# Nanobody mutations against a DUF1707 SHOCT-like protein

The target is the DUF1707 SHOCT-like domain-containing protein from Catenulispora.

Target sequence: MSESTGHPLQRVSHDDREMAAERLRAAAGDGRISLEELDRRLGAAFTAATYADLESVTADLPPTAVELVAAEANGRPLRFAVSGGSVDRFGEWEIPGRIDLELNRATSTLDFRASVVPATGLHIEIHARRSRIRLLVSPDTYVDLDSLGRHGATVADRYARSGSARELHAIRVTGDLYDGSLRVFRRPFQMF

Starting nanobody, numbered sequentially along the chain: QVQLQESGGGLVQPGGSLRLSCAASGRTFSSDAMSWFRQAPGKEREFVAVAGGGGGSPFYADSVQGRFTVSRDDAKNTVYLQMNSLKPEDTAVYYCAIRRSFGYGFYGEYWGQGTQVTVSA

Backbone model:
């Protein structure tokens, strides 16, 4: 967990304001907001003083692929923290080089079948209790589970293939899973 | 560990009111922009409102504008959603969320478990 994340009342830089402006412009281009709304929100973004201001101005909009790619280029993880609910990703989504999952009595399904794992690989760091994690992968994806702590948890990849964590597009899973389960699904008709 | 905990949901008649709470713990979130989302059965999760951090202005989805009000108690690290004039289409699980997108640490999403609101016709 990085300690370099800004405090919500910390003052933003001009580069921070430009990042928020790009999310707003992308939303207008996708038709999520009108051009009139874009103009108003750009005004708010460029006068924003704090990180909390920028989050408020963009609260109803997803991050752009550019934002996520830029985070990966700087070594930033994509982090999800969920208690009692779920976080799922299906279909086409931008896959970073690192995902951190913090789960408590929660479920998470991450589908990599329609999206490309980076050539340099994906590292998933898990800190979870009483949680169910499902990784949906293509049949030829190597998934390295050897370093995942399995404190009372079920960890399974029934149709696992052999390989190396150094091969292109590999997924490596580390961290600690207390109770619950992590399962890898590879077959089109496999129930999950 | 970081936790967001929603409460205050329940069963209510059309035209009624409910007040939801979202308490955050584990890290300093007392001044973050805190959002409410909802998800009806078979539908995608949708934005409802955001309580701005540091005295910032709230924003509301068009479907709830004028009926819902967000407020916050930063000393208690808690955000509230006052829901008035409830309609059957407001029936959903309501989630509290914090997003941290800007800065040089990470991109993060923090979600609670949700609280059920049911408006019966």
């Amino acid at each position: 967990m990085s300690e370099s994340t800004g405090h919500p009342l910390q003052r933003v830089s001009h580069d921070d304001r430009e990042m928020a402006a790009e999310r707003l412009r992308a939303a207008a281009g996708d038709g999520r907001i009108s051009l009139e709304e874009l103009d108003r929100r750009l005004g708010a973004a460029f006068t924003a003083a704090t990180y909390a201001d920028l989050e408020s101005v963009t609260a109803d909009l997803p991050p752009t692929a550019v934002e996520l790619v830029a985070a990966e280029a700087n070594g930033r993880p994509l982090r999800f923290a969920v208690s009692g609910g779920s976080v799922d990703r299906f279909g086409e989504w931008e896959i970073p080089g690192r995902i951190d999952l913090e789960l408590n009595r929660a479920t998470s399904t991450l589908d990599f079948r329609a999206s490309v794992v980076p050539a340099t690989g994906l590292h998933i760091e898990i800190h979870a209790r009483r949680s169910r994690i499902r990784l949906l992968v293509s049949p030829d994806t190597y998934v390295d589970l050897d370093s995942l702590g399995r404190h009372g948890a079920t960890v399974a990849d029934r149709y696992a293939r052999s390989g190396s964590a150094r091969e292109l597009h590999a997924i490596r899973v580390t961290g600690d899973l207390y109770d619950g389960s992590l399962r890898v699904f590879r077959r089109p008709f496999q129930m999950f | 560990q970081v936790q967001l905990q929603e409460s205050g949901g329940g069963l209510v008649q059309p035209g009624g009111s409910l007040r939801l709470s979202c308490a955050a713990s584990g890290r300093t979130f007392s001044s973050d922009a805190m959002s409410w989302f909802r998800q009806a059965p078979g539908k995608e999760r949708e934005f409802v409102a955001v309580a701005g951090g540091g005295g910032g202005s709230p924003f509301y989805a068009d479907s709830v504008q004028g009926r819902f009000t967000v407020s916050r108690d930063d000393a208690k690290n808690t955000v509230y959603l006052q829901m008035n004039s409830l309609k059957p289409e407001d029936t959903a699980v309501y989630y509290c969320a914090i997003r941290r997108s800007f800065g040089y640490g990470f991109y993060g999403e923090y979600w609670g478990q949700g609280t059920q609101v049911t408006v019966s016709a």

Structures and outcomes are computed rather than measured, with each effect resting on a model's assessment of the predicted interface.

## Trial 1

Mutating the binder's valine 50 to tyrosine and tyrosine 107 to methionine is predicted to impair binding severely. Val50 sits against target Ser56 and Ala59, and Tyr107 against target Pro63, Leu68 and Leu78. The variant cannot be placed reliably, so crowding at 50 and the lost ring at 107 are only possible causes.

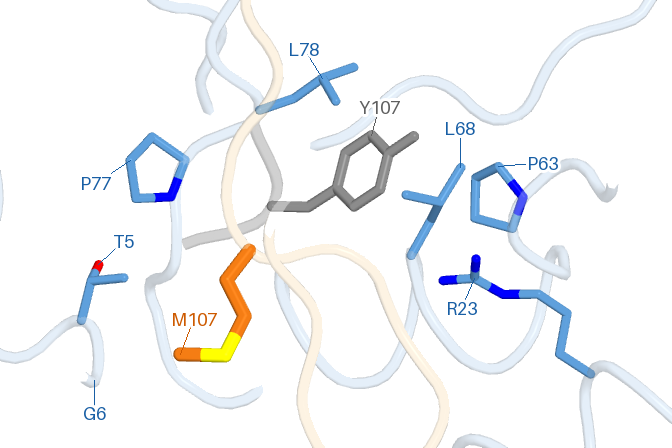
Tyrosine 107 (gray) to methionine (orange), overlaid on the earlier pose, with target Pro63, Leu68 and Leu78 in blue. These views use one predicted model apiece and draw its polar contacts as dashes; the description keeps to bonds found in a majority of the models.

## Trial 2

With glycine 52 to serine in CDR2 and glycine 105 to aspartate in CDR3, predicted affinity increases. Both glycines only graze the target, as does Ser52, but Asp105 makes a backbone hydrogen bond to target Thr5. Binder Arg45 also gains a bond to the backbone of target Ser86. Either mutation may help by steadying a flexible loop, and both carry forward in the current lead.

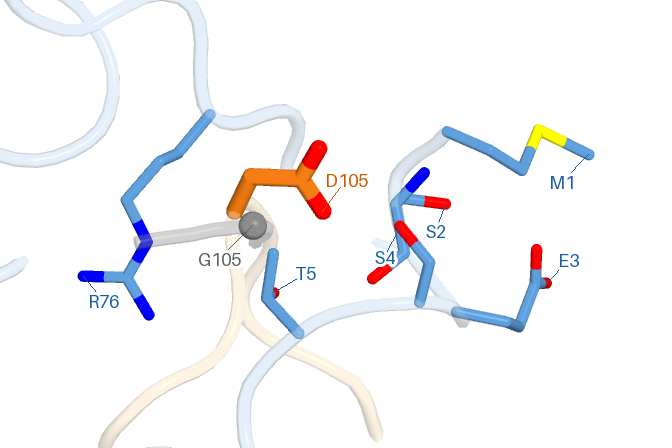
Glycine 105 to aspartate, near target Ser4, Thr5 and Arg76.

## Trial 3

Valine 50 to leucine with phenylalanine 106 to glutamine greatly underperforms the current lead in silico. Leu50 keeps valine's partners. Gln106 still meets target Pro77 and Arg79 but loses the backbone hydrogen bond to Arg76. A flat ring may suit that proline and arginine surface better than a flexible amide.

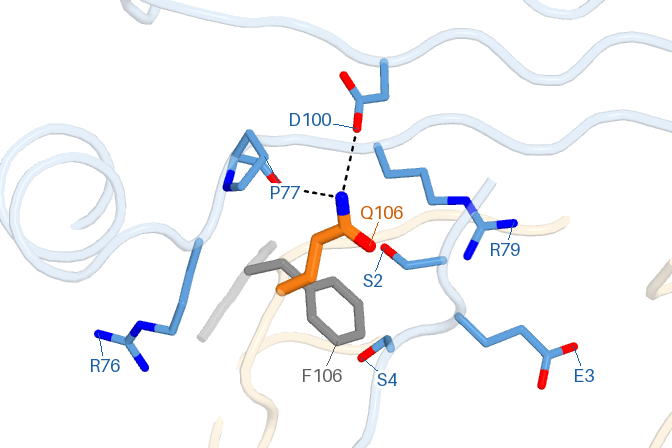
Phenylalanine 106 to glutamine, beside target Arg76, Pro77 and Arg79.

## Trial 4

Changing valine 50 to isoleucine and serine 101 to glutamate sharply decreases predicted affinity. Ile50 loses contact with target Ser56. The Ser101 side chain hydrogen-bonds to both target Arg23 and Glu55, whereas Glu101 forms a salt bridge with Arg23 but lies near the target's acidic Glu55 and Glu67. Repulsion may outweigh the new attraction.

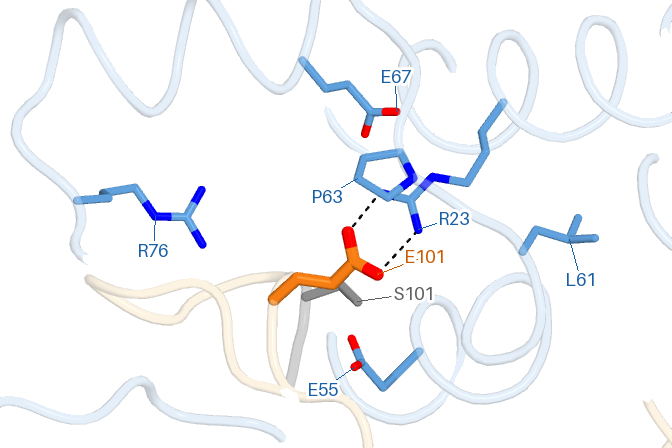
Serine 101 to glutamate, among target Arg23, Glu55 and Glu67.

## Trial 5

After phenylalanine 59 to glutamine and tyrosine 104 to aspartate, predicted affinity is far lower. In the current lead, Phe59 rests on target Arg41 and Tyr104 on target Gly6. Smaller polar groups may fail to replace these rings, though the model offers no trustworthy complex to inspect.

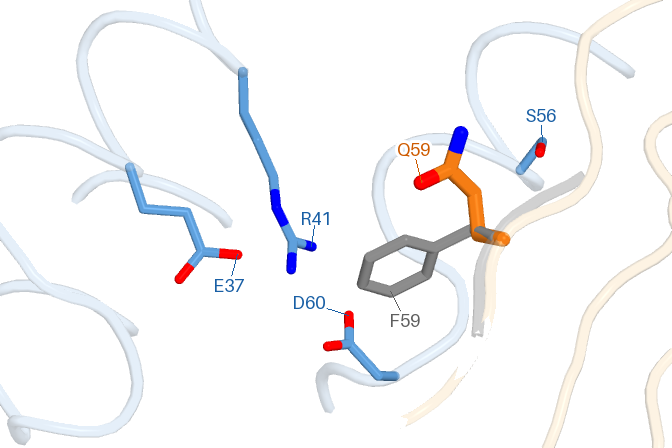
Phenylalanine 59 to glutamine, overlaid on the earlier pose near target Arg41 and Asp60.

## Trial 6

Alanine 33 to glycine plus aspartate 105 to serine is predicted to impair binding greatly. Ala33 in CDR1 touches target Glu55 and Ser56, and without its methyl group no steady contact remains. Ser105 gives up the backbone bond to target Thr5. Either loss could matter.

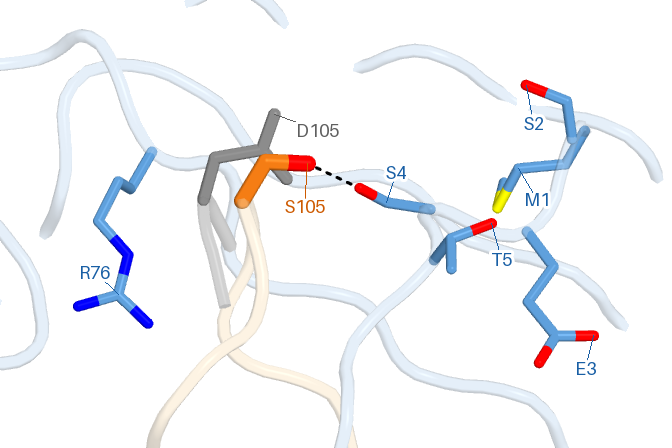
Aspartate 105 to serine, near target Ser4, Thr5 and Arg76.

## Trial 7

Phenylalanine 102 to arginine with tyrosine 107 to tryptophan underperforms by a wide margin in silico. Phe102 nestles among target Met19, Ala20, Arg23, Tyr51, Leu54 and Glu55, of which arginine retains only Met19 and Tyr51. Trp107 keeps its backbone bonds and reaches additional residues, so suspicion falls on placing a charge in the largely hydrophobic pocket.

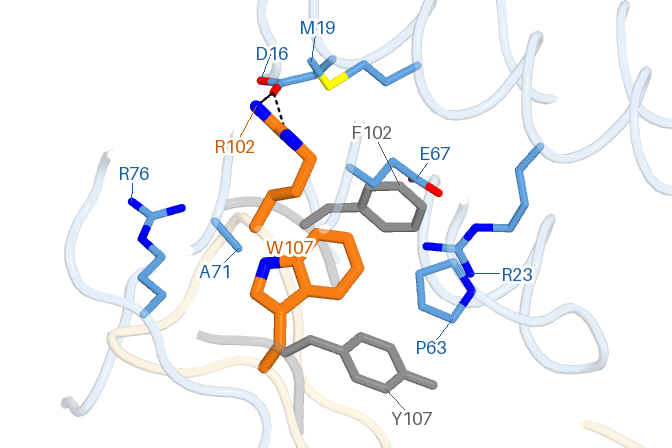
Phenylalanine 102 to arginine and tyrosine 107 to tryptophan, with target Met19, Arg23 and Pro63.

## Trial 8

With phenylalanine 59 to arginine and phenylalanine 106 to asparagine, predicted affinity decreases steeply. No dependable pose emerges. Judging from the current lead, Arg59 would face the like charge of target Arg41, and Asn106 would offer less surface to target Pro77 and Arg79.

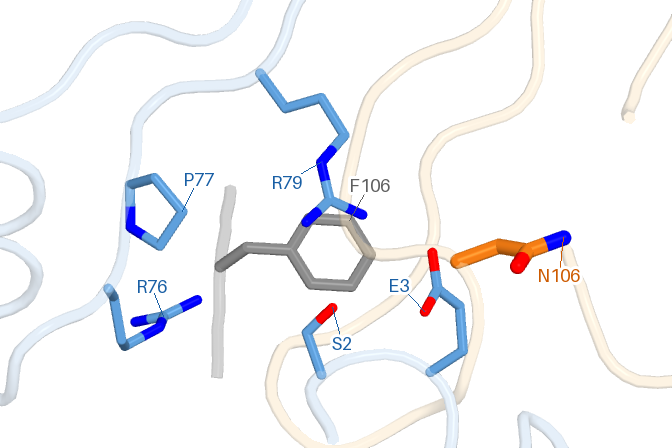
Phenylalanine 106 to asparagine, overlaid on the earlier pose beside target Pro77 and Arg79.

## Trial 9

Serine 31 to isoleucine and glutamate 109 to tyrosine give much lower predicted affinity. Ser31 touches target Leu9, while Glu109 pairs with the backbone of target Arg79 and Ala81 and forms a salt bridge with Arg89. Tyrosine cannot supply that charge, a plausible cost, although the variant's contacts are unresolved.

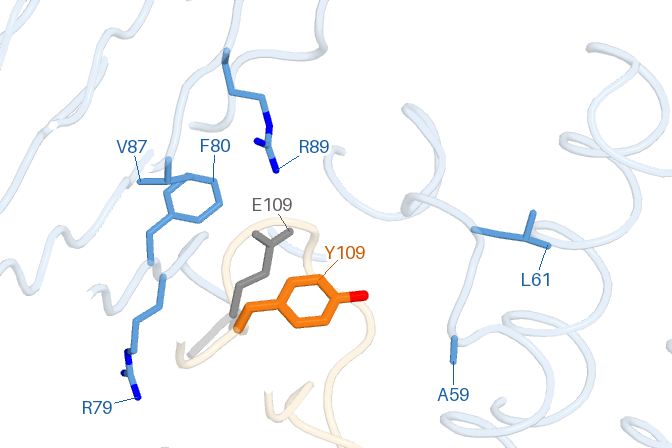
Glutamate 109 to tyrosine, overlaid on the earlier pose near target Phe80 and Arg89.

## Trial 10

Mutating serine 101 to glycine and phenylalanine 102 to glycine is predicted to impair binding heavily. This removes the hydroxyl linking target Arg23 and Glu55, along with the ring in the adjacent pocket. Extra glycines probably loosen CDR3 too, and the model settles on no clear arrangement.

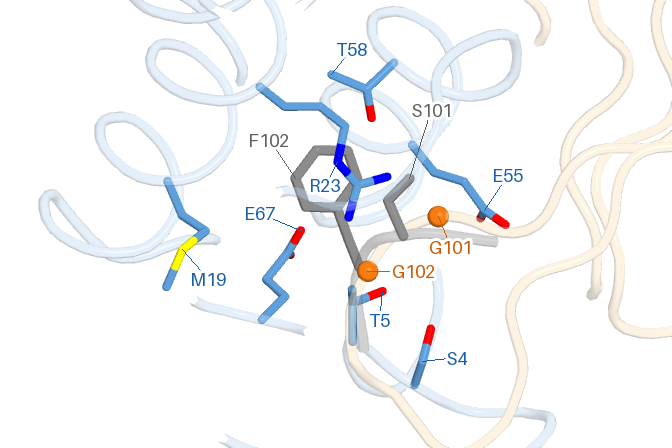
Serine 101 to glycine and phenylalanine 102 to glycine, with target Met19, Arg23 and Glu55.

## Trial 11

Glycine 103 to leucine with aspartate 105 to glutamine strongly underperforms in silico. Leu103 reaches target Met19, where glycine had only glancing contacts, and Gln105 trades target Thr5 for Tyr51 and Arg76. Meanwhile, binder Ser101 and Phe106 lose their backbone bonds to target Arg76, suggesting that the new contacts come at the price of a displaced loop.

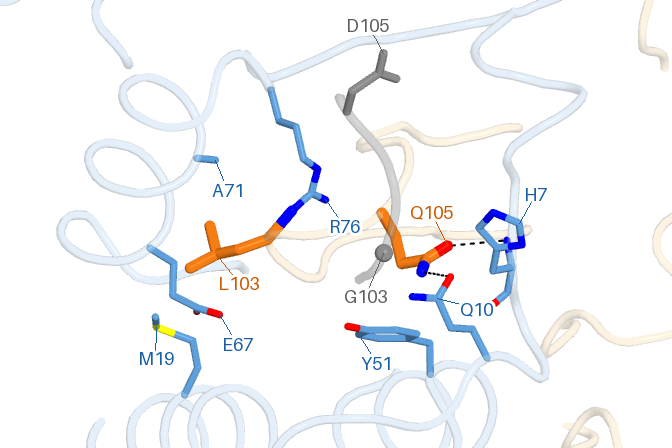
Glycine 103 to leucine and aspartate 105 to glutamine, with the old binder overlaid on the new pose near target Met19, Tyr51 and Arg76.

## Trial 12

Following glycine 103 to tyrosine and glutamate 109 to aspartate, predicted affinity is far lower. The pose is too uncertain to show why. Tyrosine may not fit where glycine skims target Asp16 and Tyr51, or the shorter aspartate may fall short of target Arg89.

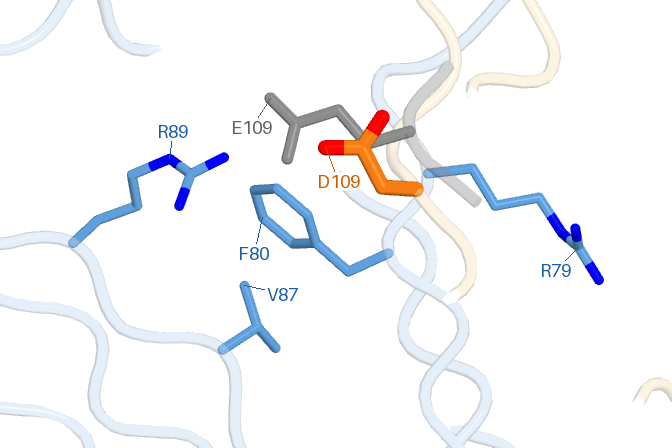
Glutamate 109 to aspartate, near target Phe80, Val87 and Arg89.

## Trial 13

Phenylalanine 102 to leucine and phenylalanine 106 to isoleucine sharply decrease predicted affinity. Leu102 keeps target Arg23 and Leu54 but loses Met19, Ala20 and Tyr51. Ile106 comes away from target Pro77 and Arg79. Hydrophobicity alone seems insufficient to replace a ring at one or both sites.

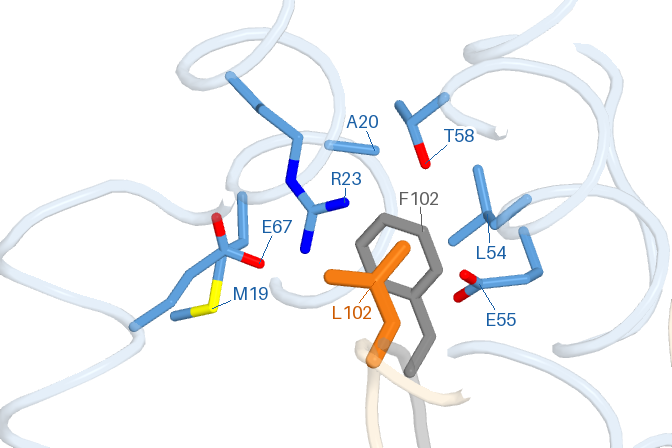
Phenylalanine 102 to leucine, among target Met19, Ala20, Arg23 and Leu54.

## Trial 14

Combining phenylalanine 106 to tryptophan with tyrosine 107 to lysine is predicted to impair binding severely. Trp106 merely brushes target Pro77. Lys107 touches only target Ala71, losing tyrosine's backbone bonds to Pro77 and Arg79. The ring at 107 may help hold this segment against the target strand, though the paired mutations obscure their separate effects.

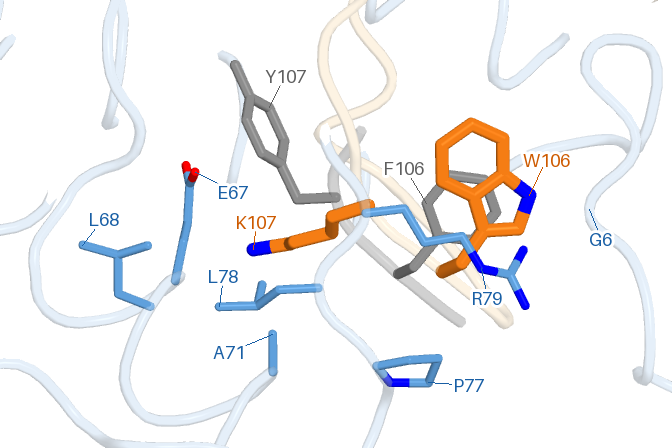
Phenylalanine 106 to tryptophan and tyrosine 107 to lysine, with target Ala71, Pro77 and Arg79.

## Trial 15

With serine 52 to arginine and arginine 99 to glutamine, predicted affinity is much lower. Ser52 has little contact, but Arg99 hydrogen-bonds to the backbone of target Thr58, Ala59 and Leu61. Glutamine probably cannot reproduce that network, and Arg52 adds bulk. Without a credible pose, neither explanation can be checked.

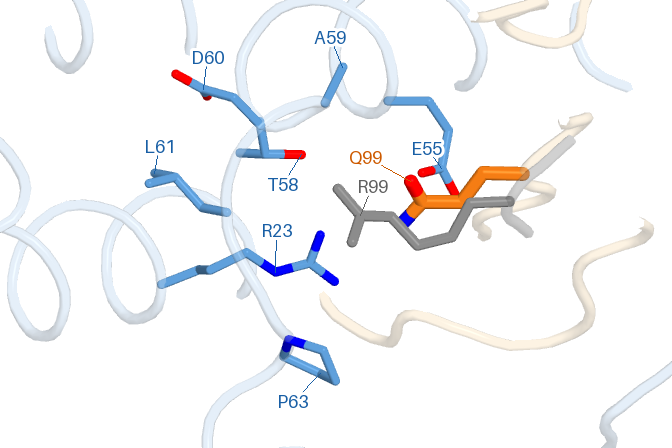
Arginine 99 to glutamine, overlaid on the earlier pose near target Thr58, Ala59 and Leu61.

## Trial 16

Phenylalanine 102 to proline with tyrosine 110 to proline greatly underperforms in silico, leaving the binder's placement unclear. The pocket-filling ring is gone. Tyr110 also lies against target Ala81, between binder residues that pair with the target strand, where proline could distort the backbone.

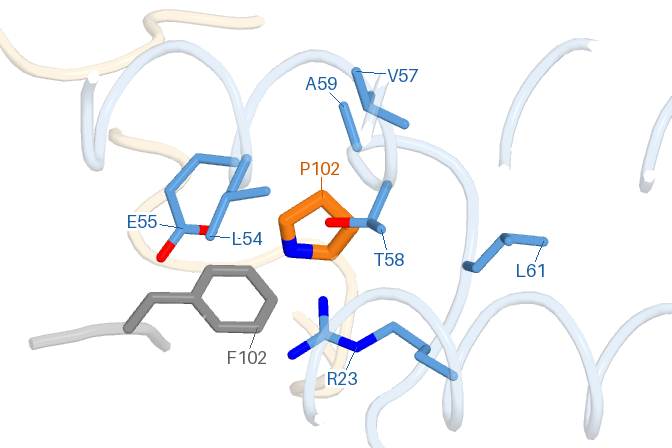
Phenylalanine 102 to proline, overlaid on the earlier pose near target Arg23, Leu54 and Glu55.

## Trial 17

Glycine 56 to valine with phenylalanine 106 to tryptophan outperforms the current lead in silico. Where Gly56 had no lasting contact, Val56 leans on target Asp53 and Val57 and makes a backbone hydrogen bond to Asp53. Binder Ser52 and Gly55 now bond to that aspartate too, although binder Phe102 loses target Glu55 and binder Arg45 loses target Ser86.

With Tyr107 still beside it, unlike in trial 14, Trp106 preserves phenylalanine's contacts. The new bonds suggest a better-anchored CDR2, but neither mutation is tested alone. Both join the current lead.

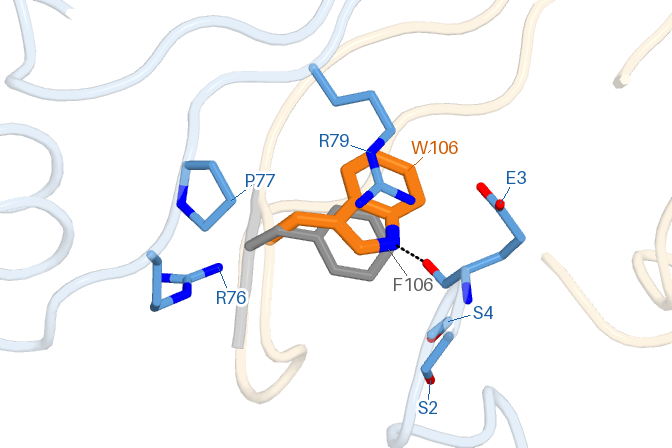
Phenylalanine 106 to tryptophan, beside target Arg76, Pro77 and Arg79.

## Trial 18

After phenylalanine 102 to serine and tryptophan 106 to phenylalanine, predicted affinity decreases steeply, and no reliable complex is found. Phe106 sat well on target Pro77 and Arg79 in earlier leads, so the likelier cause is that small, polar Ser102 cannot fill the pocket around target Met19 and Leu54.

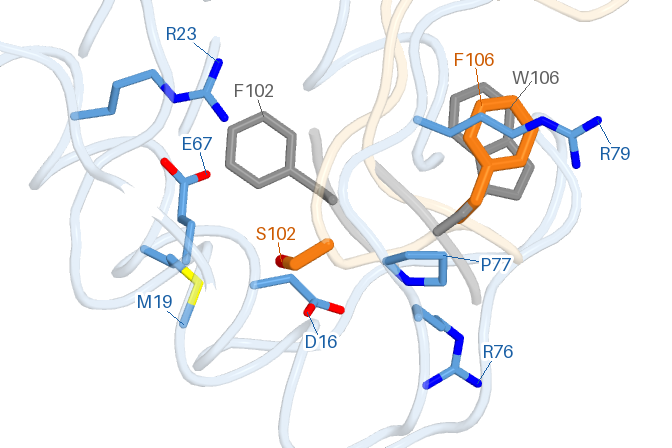
Phenylalanine 102 to serine and tryptophan 106 to phenylalanine, with target Met19, Arg23 and Pro77.

## What the target wants

The best design comes from trial 17 and has far higher predicted affinity than the start. It carries glycine 52 to serine, glycine 56 to valine, glycine 105 to aspartate and phenylalanine 106 to tryptophan.

Final sequence: QVQLQESGGGLVQPGGSLRLSCAASGRTFSSDAMSWFRQAPGKEREFVAVASGGGVSPFYADSVQGRFTVSRDDAKNTVYLQMNSLKPEDTAVYYCAIRRSFGYDWYGEYWGQGTQVTVSA

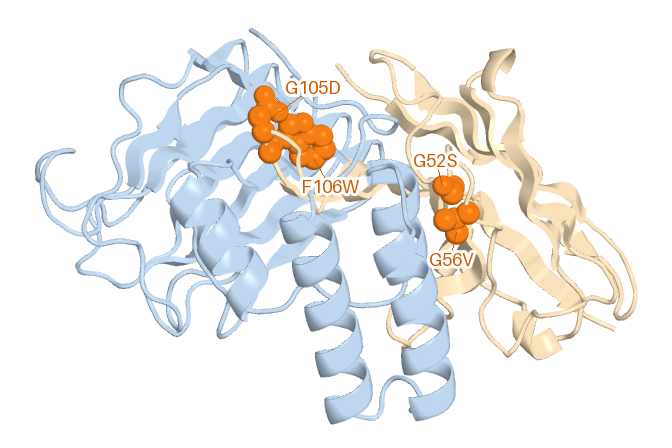
The final complex, with the target pale blue, the binder pale orange and mutated side chains as orange spheres.

Because every trial pairs mutations, preferences at single positions are inferences. Against the target's helices, the predictions favor binder Phe102 in the hydrophobic pocket, a small neutral Ser101 between opposite charges, and a long Arg99 bonding to backbone. Along the target's strands, they favor aromatic rings at binder positions 106 and 107, Glu109 facing target Arg89, and intact backbone pairing through binder Tyr107, Glu109, Trp111 and Gln113.

Around this core, they favor Ser52 and Val56 near target Asp53, Asp105 near target Thr5, and keeping the binder's Ala33, Val50, Phe59 and Tyr104. They disfavor removing the binder's contacting rings, adding bulk at 50 or 103, placing an acid at 101, and putting proline in the paired strand.